# A minibinder on the strand and helix of an Lrp/AsnC regulator

The surface covered by this binder consisted of an exposed β-strand, the tail following it and a neighbouring helix. They belong to a leucine-responsive transcriptional regulator of the Lrp/AsnC family from Janibacter. All structures and binding effects described here were computed, and none was measured in a laboratory.

Target sequence: MEAADRRIIDLLRQDGRMSFTDLGKAVGLSTSAAHQRVRRLEERGVISGYEAVVDAAALGTPLTAFVAVAPLDPRDPDDIPDRLRGIEAIDACYSVAGDSNYMLRVRVGTPQDLEELLARVRAAGGVSTRTTIVLTTPWE

Starting binder: HSRRRAALYITYDDDGDDDPEARRRRAALRDLFPEIVEAFEDFQRRGDHGPESVREFRESLRDLAARHGLPDVEIAIQ

This is the structural model for those sequences.
């Protein structure tokens, strides 16, 4: 990967609405050359998308937790992600190494909402849970 | 963009058992979490986040969890 491409990616990660003119100025390219490089990165899938960074509290779900899950019966089929896919509060599911099979990122409004979610996860997935509640995110 | 804030993590296990002790533990956790959130908000408002103040706060949360019968809850502050 060229140095200019790396710098373009870094700048867009900080400001995804940065104009091609400003981007070109920052990396020493014309507006059209910056545009072509960004389009190439998008076409190759190096830039896979753009999204708004949203304050979770403004959405009414300020409480973030990570929930490691493992099947209660290890003989059961490994279809936990499929069983959990309809649960809206789960915004990420990772297959992980270690004692647990999957790690969920969840966002809910209150500690009561979290307990209700965890009960639903345990029941729907047939899993035990190891929950880590995040009270603040210093950065991400 | 955002100010650096103290990070607080609370970690606990639940294997889905539905005996009286498991139900008591879940109820205790449900009661504990609002108290921890309130205590953390009070700690943030005081503005003294030096290492000794953080250490004392961590110990107060461990004492709080123990009073709820939850001595096995892990509490980490960074």
């Amino acid at each position: 990967m060229e140095a200019a491409d790396r710098r373009i990616i870094d700048l867009l990660r900080q400001d995804g609405r940065m104009s091609f003119t400003d981007l070109g100025k920052a990396v020493g390219l014309s507006t059209s050359a910056a545009h072509q490089r960004v389009r190439r990165l998008e076409e190759r899938g190096v830039i896979s998308g753009y999204e708004a960074v949203v304050d979770a509290a403004a959405l009414g779900t300020p409480l973030t937790a990570f929930v490691a899950v493992a099947p209660l019966d290890p003989r059961d089929p490994d279809d936990i992600p499929d069983r959990l896919r309809g649960i809206e509060a789960i915004d990420a599911c990772y297959s992980v190494a270690g004692d647990s099979n999957y790690m969920l990122r969840v966002r809910v409004g209150t500690p009561q909402d979290l307990e209700e979610l965890l009960a639903r996860v345990r029941a729907a997935g047939g899993v035990s849970t190891r929950t880590t509640i995040v009270l603040t995110t210093p950065w991400e | 963009h955002s100010r650096r804030r103290a990070a607080l993590y609370i970690t606990y296990d639940d294997d889905g058992d539905d005996d009286p002790e498991a139900r008591r533990r879940r109820a205790a956790l449900r009661d504990l979490f609002p108290e921890i959130v309130e205590a953390f908000e009070d700690f943030q408002r005081r503005g003294d986040h030096g290492p000794e103040s953080v250490r004392e706060f961590r110990e107060s949360l461990r004492d709080l969890a123990a009073r709820h019968g939850l001595p096995d809850v892990e509490i980490a502050i960074q």

The binder's first strand, through L8, I10 and Y12, paired with the target's L135, I133 and T131, while its first helix reached toward the target's P111, Q112 and E115. Each candidate carried one edit to the binder and was compared with the baseline, the best design up to that point.

## The paired strand and its surroundings

For I10→V, predicted binding to the target was steady. Both residues made the same backbone hydrogen bond with the target's I133. Valine, like isoleucine, is β-branched and suits a strand, which probably explains the tolerance. The baseline stayed unchanged.

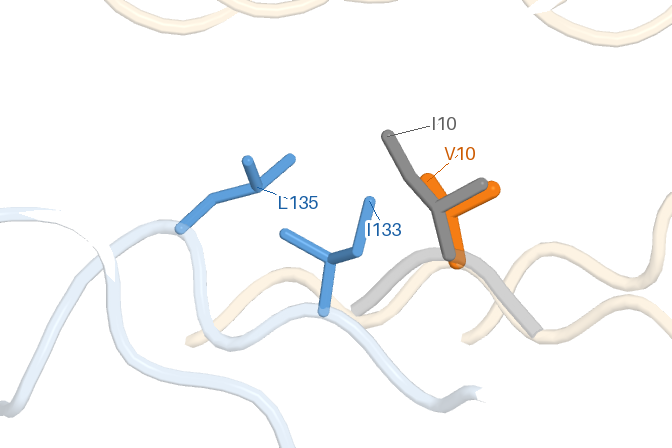
I10→V beside target I133 and L135, with the old side chain gray, the new one orange and target residues blue. These views use one predicted model apiece and draw its polar contacts as dashes; only those that persist from model to model count as bonds in the text.

The model suggested that G16→L left affinity lower than before. This loop glycine had only grazed the target's R122, and with leucine no reliable bound arrangement emerged. The loop may need backbone angles that glycine adopts more easily, and G16 was retained.

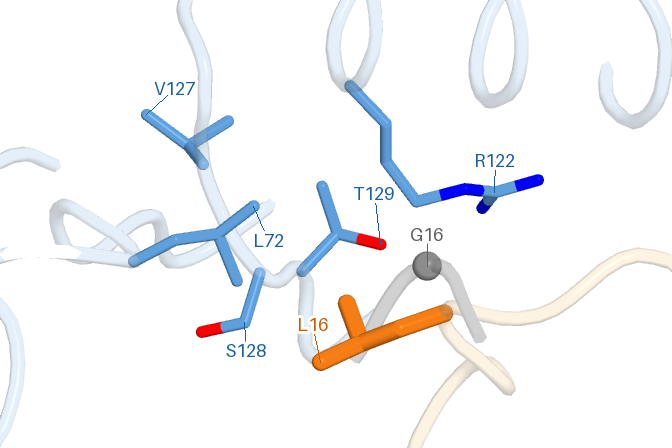
G16→L near target L72, R122, S128 and T129.

After S2→N, computed affinity held. Serine, near the binder's N-terminus, had brushed the target's P138, whereas asparagine made no lasting contact. So faint a touch apparently mattered little, and the edit was not kept.

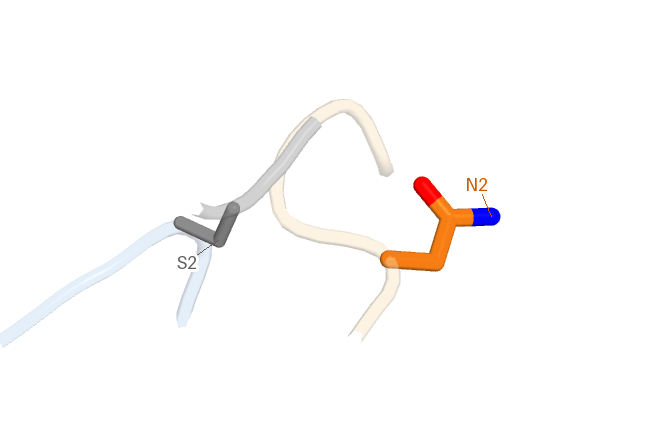
S2→N, with the old binder laid onto the new pose and no target residue close enough to draw.

I36→M had essentially no effect on predicted binding. Either hydrophobic side chain in this helix position only skimmed the target's L135, so methionine's greater flexibility brought no new packing. Isoleucine stayed.

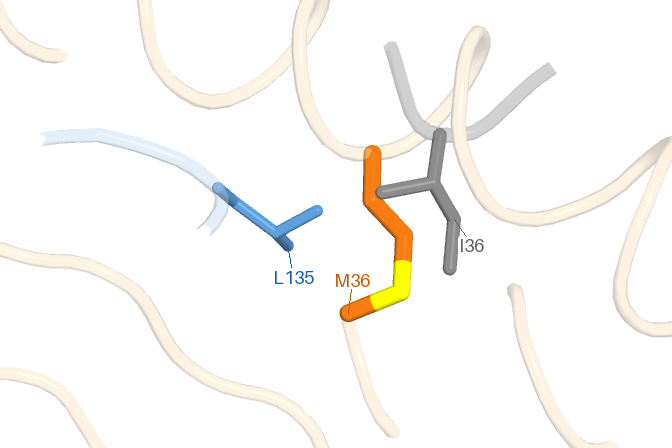
I36→M beside target L135.

For R5→Q, modelled binding was about the same. The loop arginine had rested against the target's T136, while glutamine lightly touched T136, T137 and P138. Neither that packing nor the positive charge seemed essential, though the baseline kept R5.

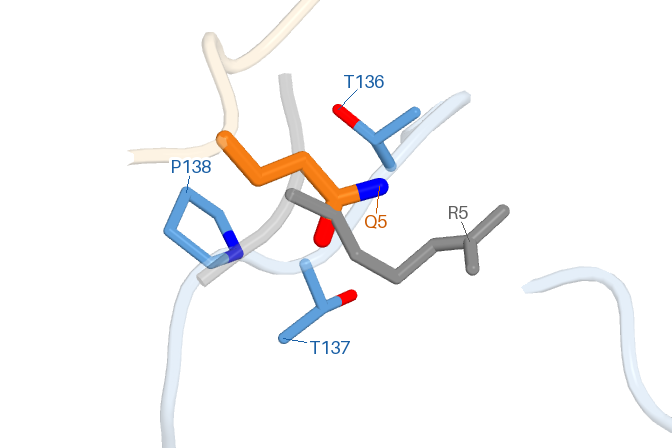
R5→Q beside target T136, T137 and P138.

The model put affinity far lower after L8→E. Leucine had both hydrogen-bonded through its backbone to the target's L135 and packed against it. Glutamate gave no dependable pose and was rejected. Burying a charge against a leucine is costly, and this probably undermined the strand pairing.

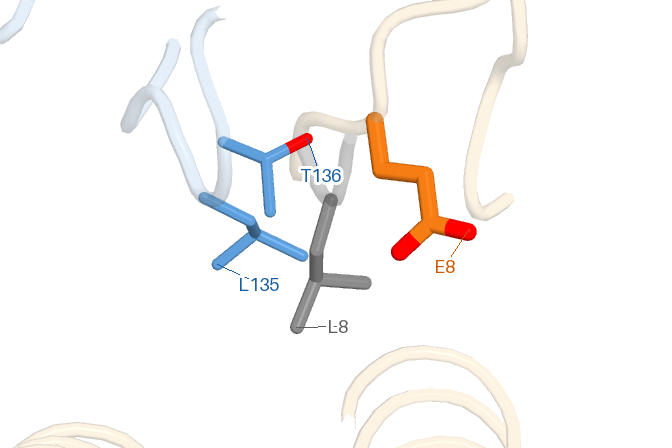
L8→E beside target L135 and T136.

As a result of I10→Y, predicted affinity fell sharply. The backbone bond to the target's I133 gave way to an uncertain pose, and isoleucine was retained. Since valine had been tolerated, this position seemingly had room for a compact hydrophobic side chain but not for a large aromatic ring.

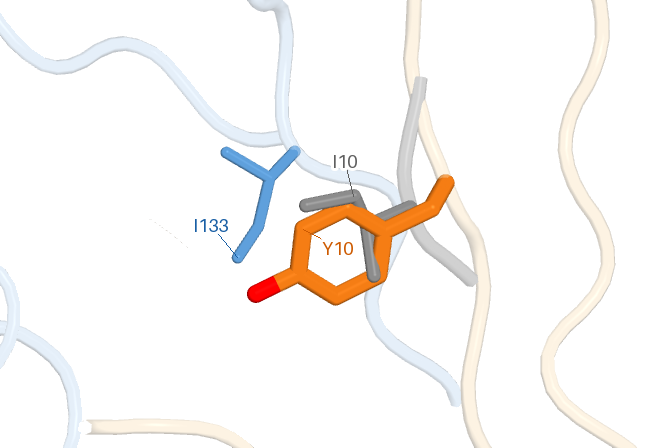
I10→Y beside target I133.

## The helix face and the end of the strand

R30→Y was unfavorable in the prediction. The helix arginine had packed against and hydrogen-bonded to the target's Q112. Tyrosine instead lay against P111, E115 and I133 and hydrogen-bonded to E115. Meanwhile, the binder's D14 lost its packing on target R122 and its backbone bond to T129, and binder D17 formed a salt bridge with R122. The new contacts apparently did not repay this rearrangement, so R30 stayed.

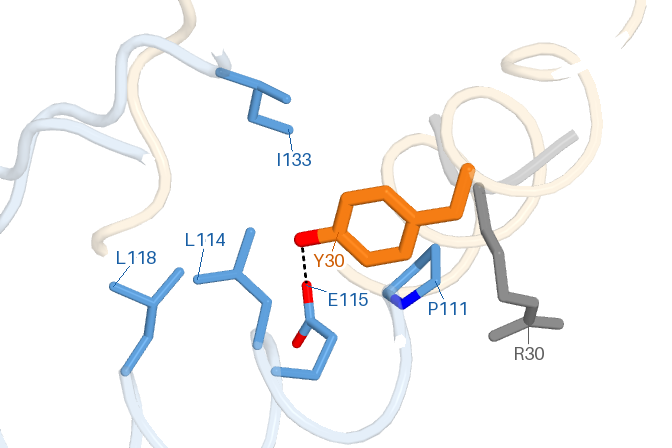
R30→Y near target P111, L114, E115, L118 and I133, with the old binder laid onto the new pose.

For F40→I, computed binding was lower. Phenylalanine had reached from the helix to the target's T136, whereas isoleucine packed on L135. The ring's reach and broad face probably covered this end of the target strand better, and F40 was kept.

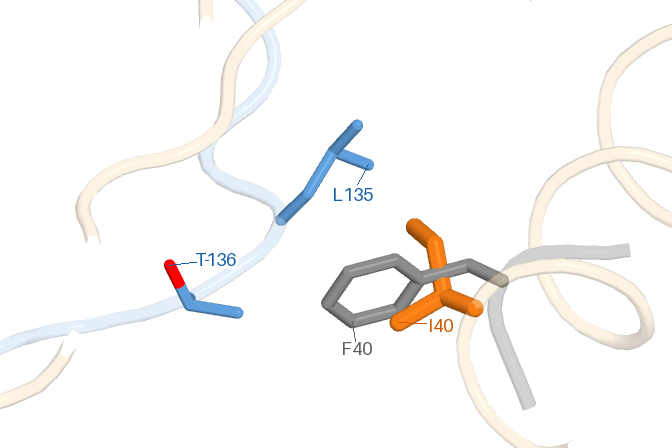
F40→I beside target L135 and T136.

The model suggested that D13→Q left affinity where it was. Glutamine preserved this strand position's packing against the target's R130 but gave up the salt bridge. That ion pair seemed dispensable, perhaps because the binder's E74 also paired with R130. The baseline did not change.

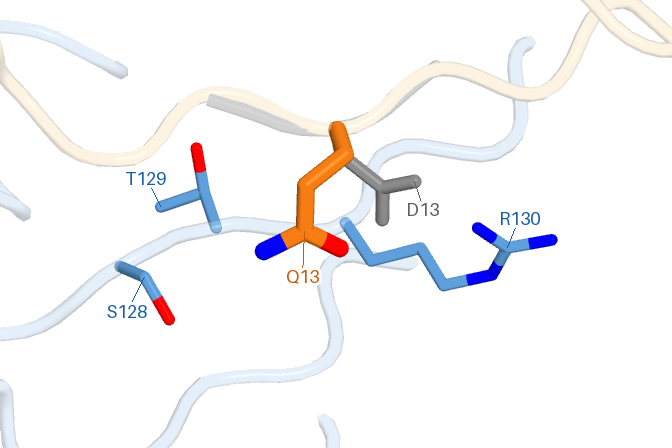
D13→Q beside target S128, T129 and R130.

With V37→I, predicted affinity increased. Valine in the helix had scarcely reached the target's L135, and the slightly longer isoleucine packed against it, plausibly filling a hydrophobic gap. Packing on target E115 also passed from the binder's R26 to R30, which stopped packing on Q112. This candidate became the baseline.

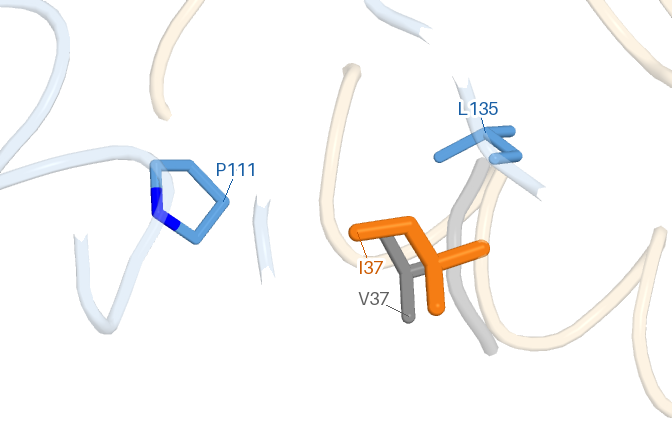
V37→I beside target P111 and L135.

Y12→F was computed to be favorable. The strand tyrosine had hydrogen-bonded to the target's E115. Phenylalanine lost that bond but kept the packing on L118, T131 and I133 and the backbone bond to T131. A largely nonpolar site may suit a plain ring better than one whose hydroxyl must shed water. F12 joined I37 in the baseline.

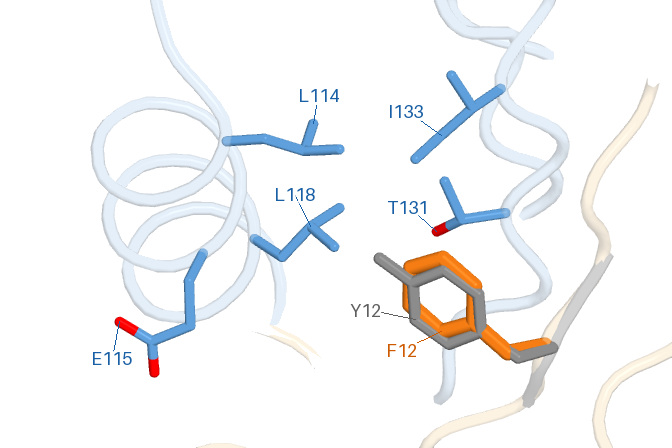
Y12→F among target L114, E115, L118, T131 and I133.

## The N-terminal segment and the rim of the interface

For H1→S, predicted binding was lower, and the edit was dropped. Neither terminal residue held a steady contact with the target. Elsewhere, the binder's Q44 lost a hydrogen bond to target T137, while binder A6, A7 and D14 gained contacts with T136, P138 and T129, respectively. These indirect changes offered no clear explanation.

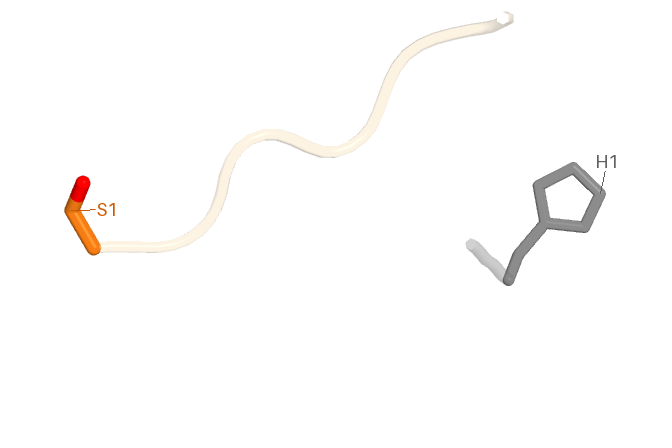
H1→S, with the old binder laid onto the new pose and no target residue close enough to draw.

The model suggested that Y9→A left affinity far lower than before. Tyrosine had lain across the target's T132 and V134, whereas alanine only grazed T132, I133 and L135. The Q44 bond to target T137 was also lost, though binder D14 and F40 gained contacts. A methyl group probably left too much of the strand uncovered, and Y9 stayed.

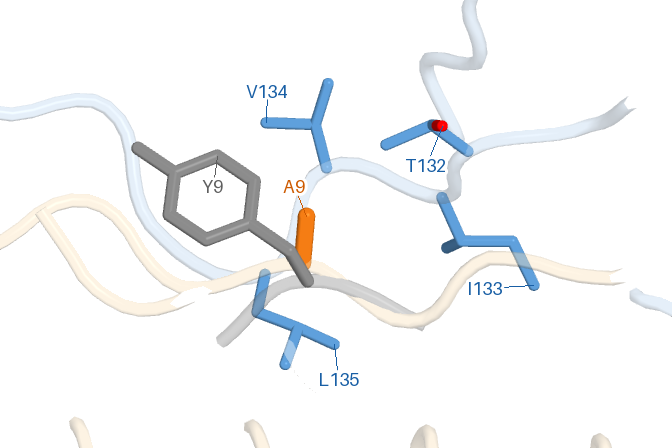
Y9→A beside target T132, I133, V134 and L135.

As a result of R26→Q, modelled affinity dropped steeply, and no trustworthy pose remained. In this baseline, the helix arginine's only notable feature at the interface was its nearness to the like-charged target R122, so the contacts did not explain the loss. Arginine was retained.

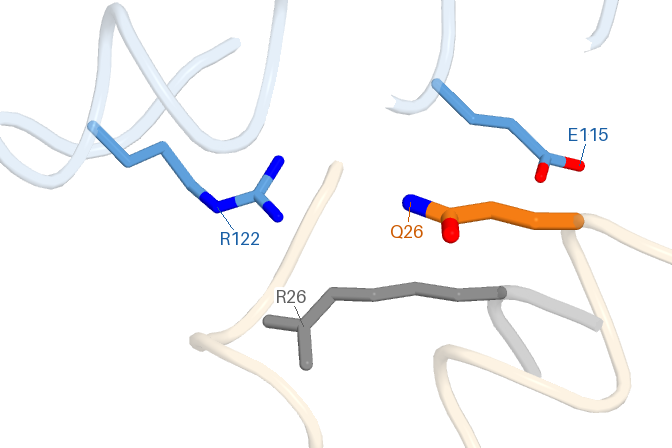
R26→Q near target E115 and R122.

A6→E was unfavorable for predicted binding. The loop alanine had lightly touched the target's L135, T136 and T137. Glutamate made a backbone hydrogen bond to T136, and binder A7, D14 and F40 gained contacts, but Q44 again lost its bond to T137. The contacts left the cause unclear, and alanine was kept.

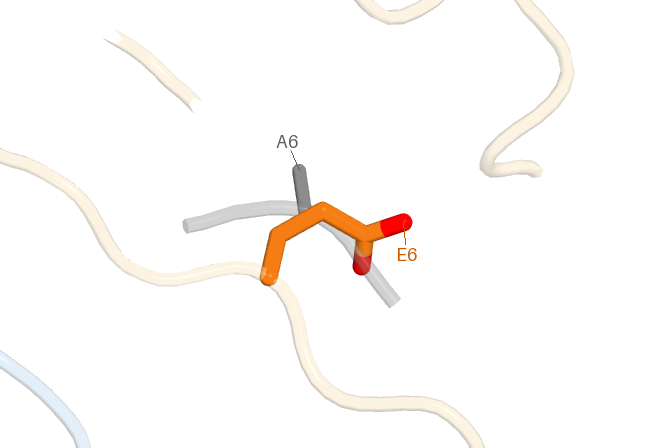
A6→E, with no target residue close enough to draw.

## Facing the target's helix

For P34→N, computed binding was higher. Both residues packed on the target's P111, but with asparagine the binder's R30 and I37 did so too, although binder D14 came near the like-charged target E115. Proline lacks the amide hydrogen used in helical bonding, so its removal may have let the helix settle more closely. N34 entered the baseline.

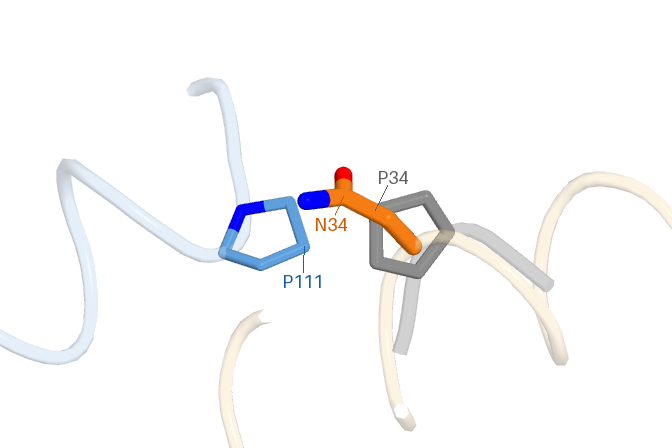
P34→N beside target P111.

The model suggested that R26→N left affinity far lower, and the edit was rejected. In this baseline, arginine packed on the target's E115 and R122 and formed a salt bridge with E115, whereas asparagine yielded no reliable pose. Both neutral amides had therefore failed here. Arginine's length and charge probably mattered, perhaps also within the binder's own fold, since glutamine failed even when there was no E115 bridge to lose.

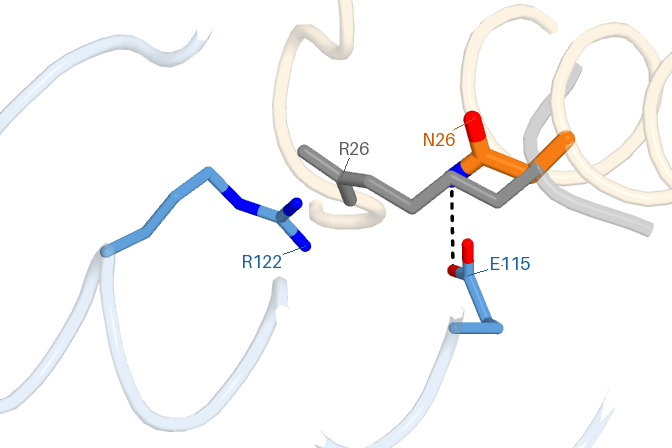
R26→N near target E115 and R122.

## What the target wants

The best design carried Y12→F + P34→N + V37→I. It had a confidently modelled interface and was predicted to bind far better than the starting binder.

Final binder: HSRRRAALYITFDDDGDDDPEARRRRAALRDLFNEIIEAFEDFQRRGDHGPESVREFRESLRDLAARHGLPDVEIAIQ

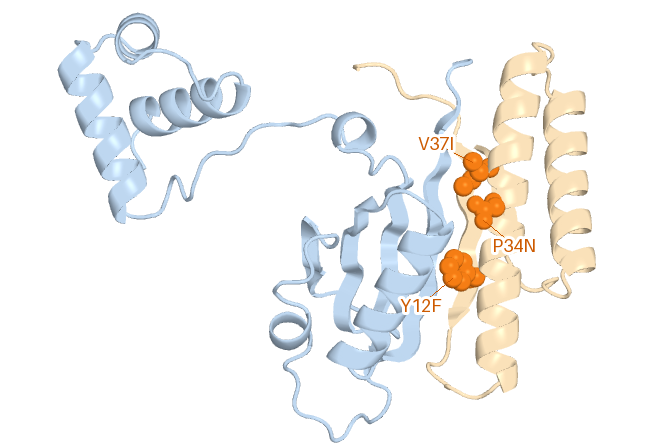
The final complex, with the target pale blue, the binder pale orange and side chains that differ from the start as orange spheres.

The predictions favored a binder strand paired with the target's T129 to L135 and supported by nonpolar packing. That meant leucine at binder position 8 against L135, a large side chain such as tyrosine at 9 over T132 and V134, isoleucine or valine at 10, and phenylalanine at 12 against L118, T131 and I133.

On the binder's helix, they favored arginine at 26 near target E115 and R122, and at 30 near Q112. Asparagine was preferred to proline at 34, isoleucine to valine at 37, where it finally packed on target L63 and P111, and phenylalanine to isoleucine at 40. Positions 2, 5, 13 and 36 tolerated the substitutions tried.

The predictions argued most strongly against a negative charge at 8, alanine at 9, a bulky ring at 10 and neutral amides at 26. They also disfavored tyrosine at 30, leucine at 16 and, for less clear reasons, serine at 1 and glutamate at 6.